The binder covered a surface of a HAD family hydrolase from unclassified Candidatus Saccharibacteria, formed by a largely polar helix, the aromatic turn at its end, and a neighboring stretch of loop and short helices. All structures and outcomes described here came from a computational model and remain unverified by experiment.

Target sequence, possibly one domain of the protein: MKVEAIIFDCFGVLYQGSLDHLMELCPKDRRRELKDISHSFDYGFVDSREFIDQVAEILAMTADAVTEIMQRAHVKNVLLTDYIHQLRKSYKVAMLSNIGRGTMSSLFSSEELDDLFDVVVLSGDIGMAKPEVRIYEHTSMLLGVSEDRCVMIDDMLPNLSGAEAAGMSAVLYRDVADLRKELSERFGVQ

Starting binder, which served as the first lead: VDWMEHIEALMENSFLAENPELQRLFEELKAAYERGGRGSPEFKRAFAEFQRAFNEELYEQER

Predicted structure:
Amino acid sequence: MKVEAIIFDCFGVLYQGSLDHLMELCPKDRRRELKDISHSFDYGFVDSREFIDQVAEILAMTADAVTEIMQRAHVKNVLLTDYIHQLRKSYKVAMLSNIGRGTMSSLFSSEELDDLFDVVVLSGDIGMAKPEVRIYEHTSMLLGVSEDRCVMIDDMLPNLSGAEAAGMSAVLYRDVADLRKELSERFGVQ
Amino acid sequence: VDWMEHIEALMENSFLAENPELQRLFEELKAAYERGGRGSPEFKRAFAEFQRAFNEELYEQER
Repeated sequence: MKVEAIIFDCFGVLYQGSLDHLMELCPKDRRRELKDISHSFDYGFVDSREFIDQVAEILAMTADAVTEIMQRAHVKNVLLTDYIHQLRKSYKVAMLSNIGRGTMSSLFSSEELDDLFDVVVLSGDIGMAKPEVRIYEHTSMLLGVSEDRCVMIDDMLPNLSGAEAAGMSAVLYRDVADLRKELSERFGVQ
Repeated sequence: VDWMEHIEALMENSFLAENPELQRLFEELKAAYERGGRGSPEFKRAFAEFQRAFNEELYEQER
């Protein structure tokens, strides 16, 4: 058990995200369209203005209403950010997020990101996304830690499978207490 | 940063660089951008086709 780096997802882990809520509001026959534009946003092919405008059309809402829904849904997981400060005393820590360009600055200041993470990898900045193996390999390369010494923490099973395909260990995130227990029992992380 | 310059950089990093049909559609999109910009009907049609093909390829890889 040789963990040297711990990699965190953002939405569903560090923050509540808005996509699940937007999907609940979306007519069932238009959910594929919402998913498609979300993928394009996550890969960086669609900017935030275009993303919001297309979501507004799909949901039959104003762009301002969509923006408000997204902003209200974003709730920081302070228990986890406190734990990350502790982990950084002994481990390298990264964020690896599927996220559209320009969204991260509304979630964390640059100072907060520097305090929490050694490396931040955002899908929309580089044209790769989870669960593609190459984004995990890219993250490992930036950390300077081989994949078999990395643990990926994510709330989405396909993303955990992608991390394992890249040679990392993976942990399904549920809450901070479960995470602490699993990291301790499986990897000796305190 | 110019939109086309940004998208070209993303294409080089993504799985899309390995797909000839997506490369062809991207070249058509680039040509439409050069002729009329992001607001032109030609660009909007080319972008819709690129986006459709991109998502279809992504779903194929997810299986």

The binder's first and third helices met around the target's F45, and the third continued along the target's Y43, H39 and D36.

## N55->H

The binder was altered by N55->H in its third helix, where asparagine had rested on the target's D36 and hydrogen-bonded to that residue's backbone and to H39. Its predicted grip was thereby tightened, and the variant became the current lead. Histidine kept the D36 contacts and bonded to the target's S40 instead of H39, perhaps because its ring bridged these polar groups more comfortably.

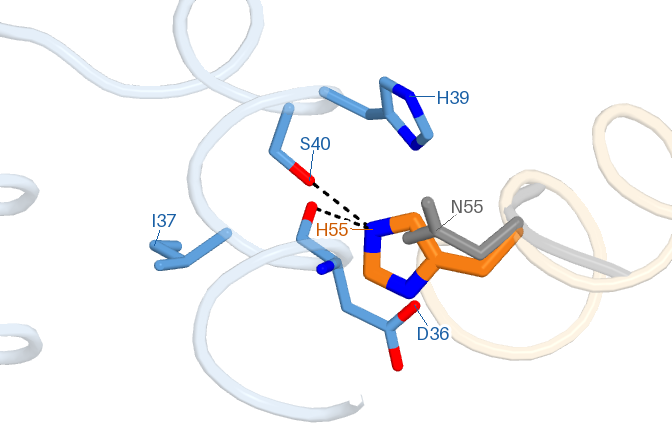
N55->H beside target D36, H39 and S40, with the old side chain gray, the new one orange and target residues blue. Dashes in these pictures mark polar contacts in a single prediction; the text counts only contacts that most of the models share.

## F15->I

F15->I replaced a loop phenylalanine that lay against the target's Y43 and E132. In this variant, the modelled interaction was weakened, and the lead stood. Isoleucine reached only E132, probably giving up aromatic packing without offering polar bonds in return.

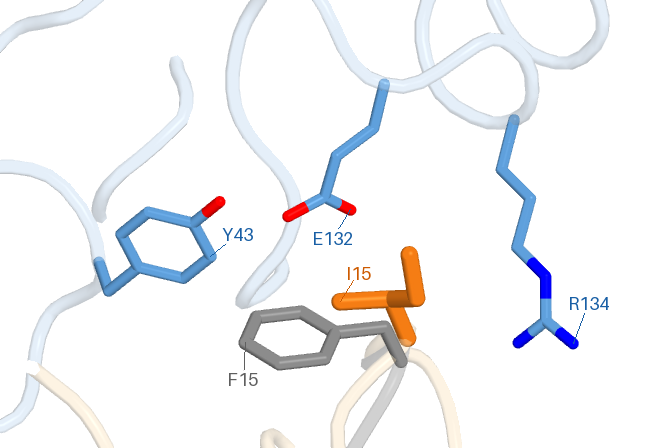
F15->I with target Y43, E132 and R134.

## F47->K

F47->K put a charge in the third helix, where phenylalanine had covered the target's F45 and V46. Against the current lead, the variant lost heavily on predicted affinity. Lysine formed a salt bridge with the target's E50, apparently poor compensation for leaving the hydrophobic pair.

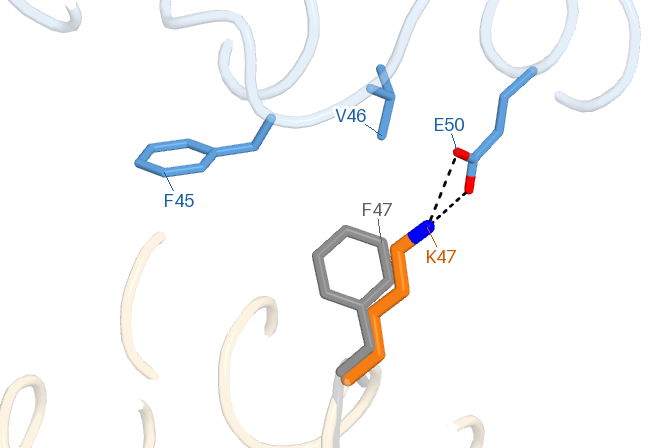
F47->K with target F45, V46 and E50.

## F54->Y and E62->R

The binder's F54 had nestled among the target's H39, Y43 and F45, while its E62 paired with the target's K35. Engineered into the lead, F54->Y and E62->R greatly loosened predicted binding. The model could not place the binder reliably. A buried hydroxyl or repulsion between arginine and K35 might have been responsible, but the two were not tested separately.

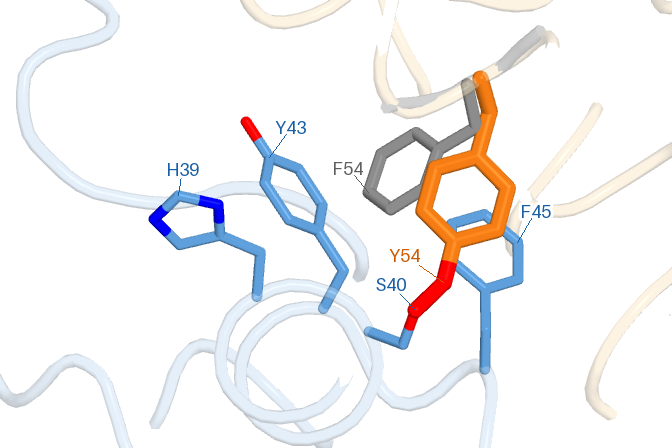
F54->Y among target H39, S40, Y43 and F45.

## F47->L

The binder was altered by F47->L, exchanging the ring over the target's F45 and V46 for a smaller hydrophobic group. Its computed grip was greatly loosened. Leucine lost both contacts and merely grazed the target's E50, suggesting that this position needed reach and shape as well as hydrophobicity.

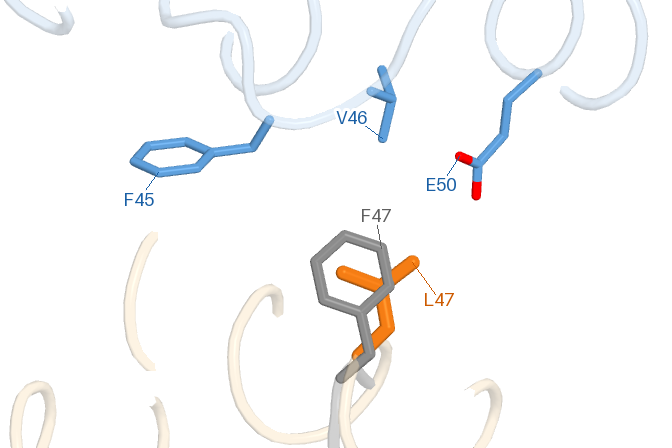
F47->L with target F45, V46 and E50.

## L58->N and Y59->D

The binder's L58 had leaned on the target's H39 and Y43; its Y59 had lain along R32, K35 and D36, hydrogen-bonding to R32 and D36. In the variant with L58->N and Y59->D, the predicted interaction was much weakened. No dependable bound arrangement emerged. Both substitutions removed packing surface, and aspartate may also have repelled the target's D36.

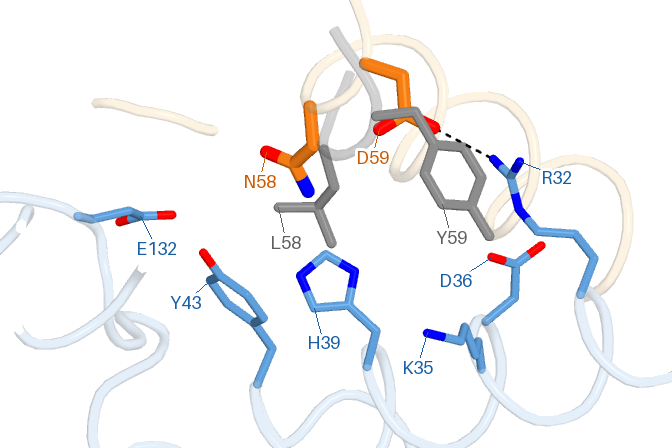
L58->N and Y59->D near target R32, K35, D36, H39 and Y43.

## L58->N and E62->M

L58->N replaced the leucine against the target's H39 and Y43, while E62->M removed the salt bridge to its K35. Against the lead, this variant lost badly on predicted affinity. Asparagine hydrogen-bonded to both rings but packed only against H39, and methionine found no stable partner. Polar bonds may have been a poor replacement for leucine's nonpolar surface, although neither substitution was isolated.

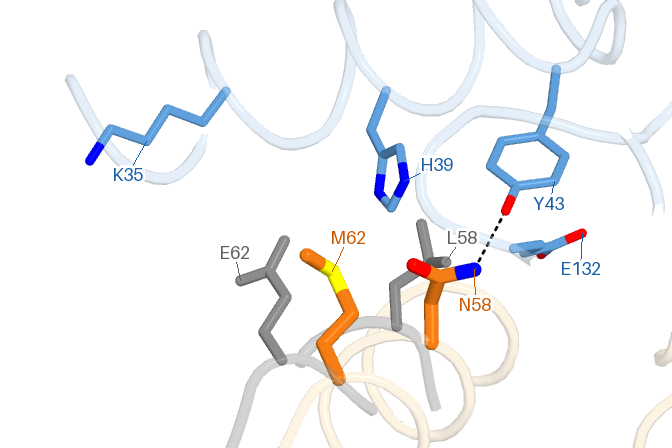
L58->N and E62->M near target K35, H39 and Y43.

## Q61->L and E62->M

Near the binder's C-terminus, Q61 had only brushed the target's E132, and E62 paired with its K35. Engineered into the lead, Q61->L and E62->M tightened predicted binding, and both were carried forward. Leucine settled against the target's E132 and methionine against P131. Together they probably gained more from covering this loop than the exposed salt bridge had supplied.

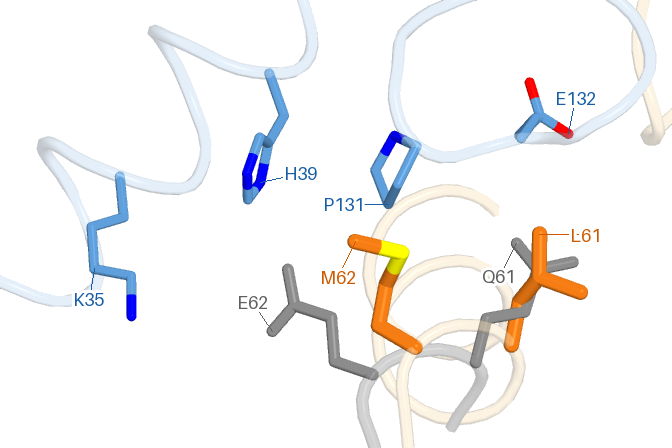
Q61->L and E62->M near target K35, P131 and E132.

## R38->I

The binder was altered by R38->I, at a loop residue in marginal contact with the target's D47. Its modelled grip was loosened, so arginine stayed. Isoleucine made no lasting contact, and the binder's M62 left the target's P131. The local contacts did not explain the loss, though a positive charge may have suited the acidic surface nearby.

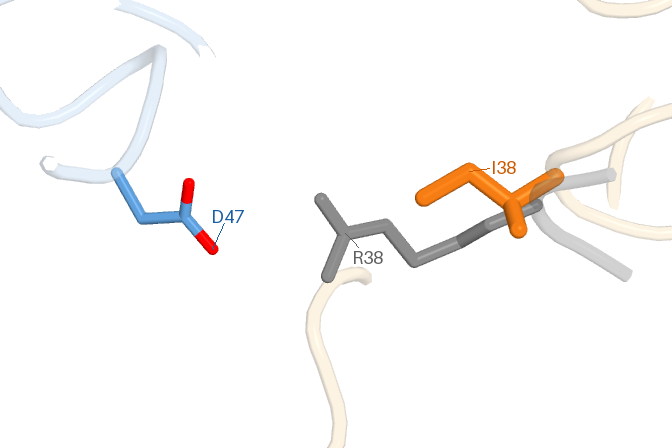
R38->I near target D47.

## F47->Y and L58->H

In the current lead, F47 touched the target's V46, and L58 its H39 and Y43. With F47->Y and L58->H, the computed interaction was greatly weakened. Tyrosine bonded to the backbone of the target's F45 but left V46; histidine kept leucine's partners and added a hydrogen bond to H39. The cost of burying either polar group may have outweighed these bonds.

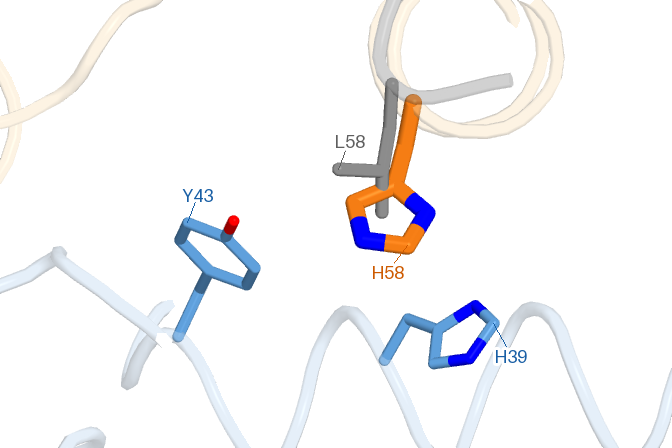
L58->H with target H39 and Y43.

## L10->K and F15->R

The binder's L10, in the first helix, had sat among the target's G44, F45, I126 and G127, with F15 against Y43 and E132. Compared with the lead, the variant carrying L10->K and F15->R fell far behind on predicted affinity. The model gave no trustworthy complex. Burying lysine was a plausible cause, though arginine could have contributed.

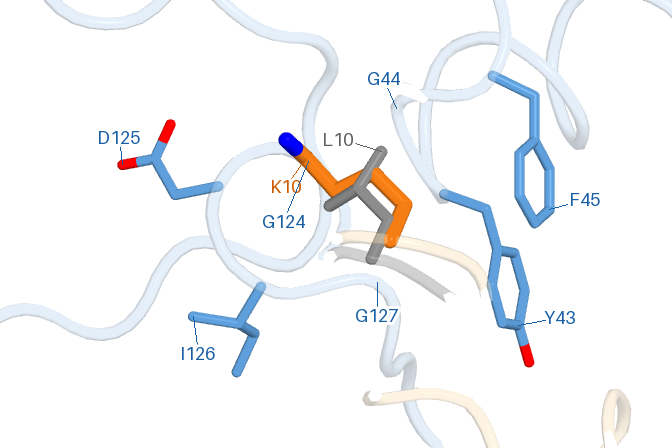
L10->K among target Y43, G44, F45, I126 and G127.

## F15->Q and E18->K

The binder's F15 had contacted the target's Y43 and E132, and its E18 had formed a salt bridge with R134. Engineered into the lead, F15->Q and E18->K strengthened predicted binding, giving a new lead.

Glutamine stayed against the target's E132, bonded to it through its own backbone, and hydrogen-bonded to the backbone of V133. Lysine had no consistent partner. Meanwhile, the binder's H6 left the target's R101 for the Y43 backbone, and its W3 bonded to the F45 backbone. These bonds may have offset the lost aromatic packing, but neither substitution could be credited alone.

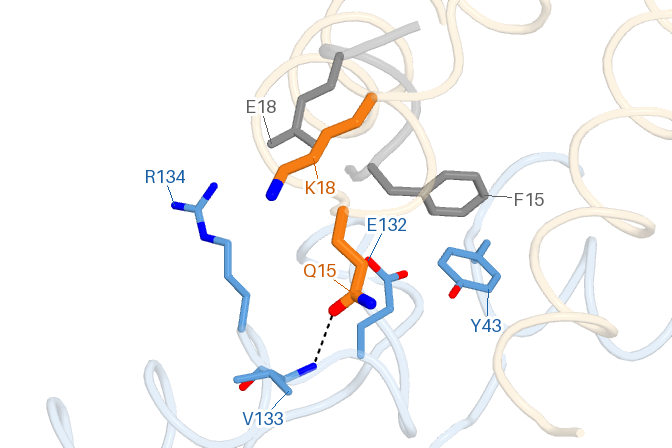
F15->Q and E18->K with target Y43, E132, V133 and R134.

## L10->V

The binder was altered by L10->V, where leucine now touched the target's Y43, F45 and G127. Its predicted grip was tightened, and valine was carried forward. The same partners remained, so the contacts offered no clear explanation; a smaller hydrophobic group may simply have fitted more easily.

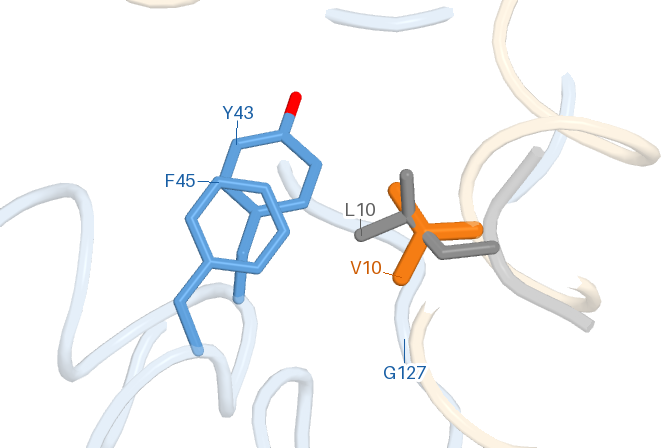
L10->V with target Y43, F45 and G127.

## F50->W and L61->G

The binder's F50 had rested on the target's F45, and its L61 on P131 and E132. In the variant with F50->W and L61->G, the modelled interaction was much weakened. Tryptophan still met F45, but glycine lost the loop contacts, and the binder's Q15 slipped from the target's V133. Crowding by tryptophan or helix fraying at glycine could each have contributed.

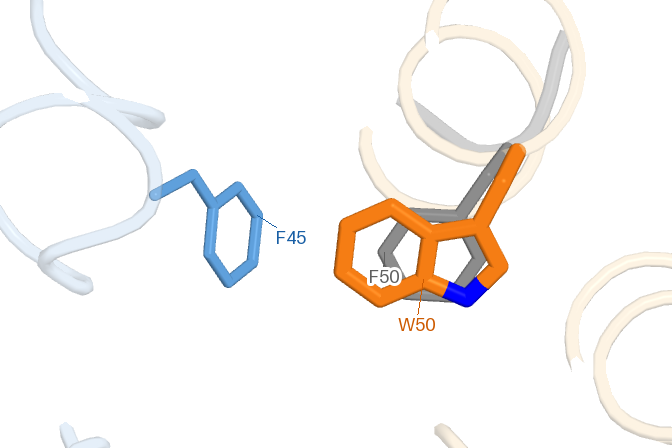
F50->W against target F45.

## Q51->L and L61->M

The binder's Q51 had hydrogen-bonded to the target's S40, while L61 covered P131 and E132. Against the lead, the variant with Q51->L and L61->M lost on predicted affinity. Leucine traded the S40 bond for packing on the target's F45, and methionine kept the same loop partners. The missing bond was a plausible cause, although methionine's flexibility could also have mattered.

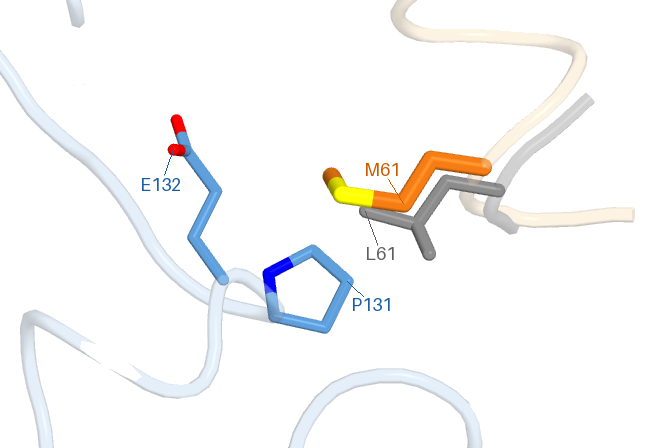
L61->M with target P131 and E132.

## L58->V

L58->V shortened a side chain that now leaned on the target's H39. Engineered into the lead, it loosened predicted binding and was not kept. Valine still touched H39, but the binder's V10 lost the target's Y43, and its N13 left M128. Valine's shorter reach and lower helix propensity may have shifted the binder.

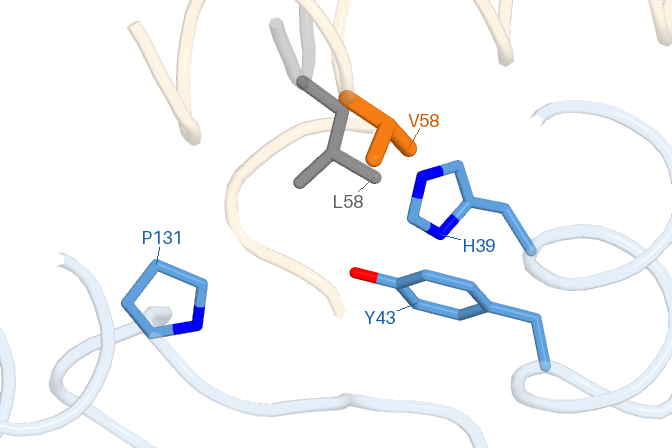
L58->V with target H39, Y43 and P131.

## What the predictions favor

The best design carried L10->V, F15->Q, E18->K, N55->H, Q61->L and E62->M. Its interface was modelled with confidence, and its predicted binding far surpassed that of the starting binder.

Final sequence: VDWMEHIEAVMENSQLAKNPELQRLFEELKAAYERGGRGSPEFKRAFAEFQRAFHEELYELMR

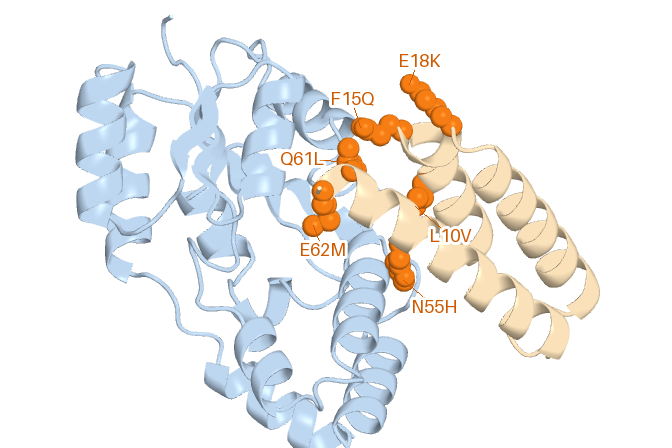
The final complex, with the target pale blue, the binder pale orange and side chains that differ from the start as orange spheres.

The predictions favored a hydrophobic core around the target's Y43, F45 and V46, supplied by the binder's I7, compact V10, and phenylalanines at 47, 50 and 54. Along the target's polar helix, they favored histidine at binder position 55 for D36 and S40, and leucine at 58 against H39, with Q51 and Y59 retained as hydrogen-bonding partners. At the target's P131 to V133, they favored the binder's nonpolar L61 and M62 alongside a backbone-bonding Q15, although each arrived in a paired substitution.

The changes to avoid were replacing the binder's F47, shortening L58 or making it polar, and putting isoleucine at 15 or 38. Paired substitutions also cautioned against charge at 10, tyrosine at 54, aspartate at 59 and glycine at 61. New polar bonds did not rescue predicted binding in variants that replaced F47 or L58.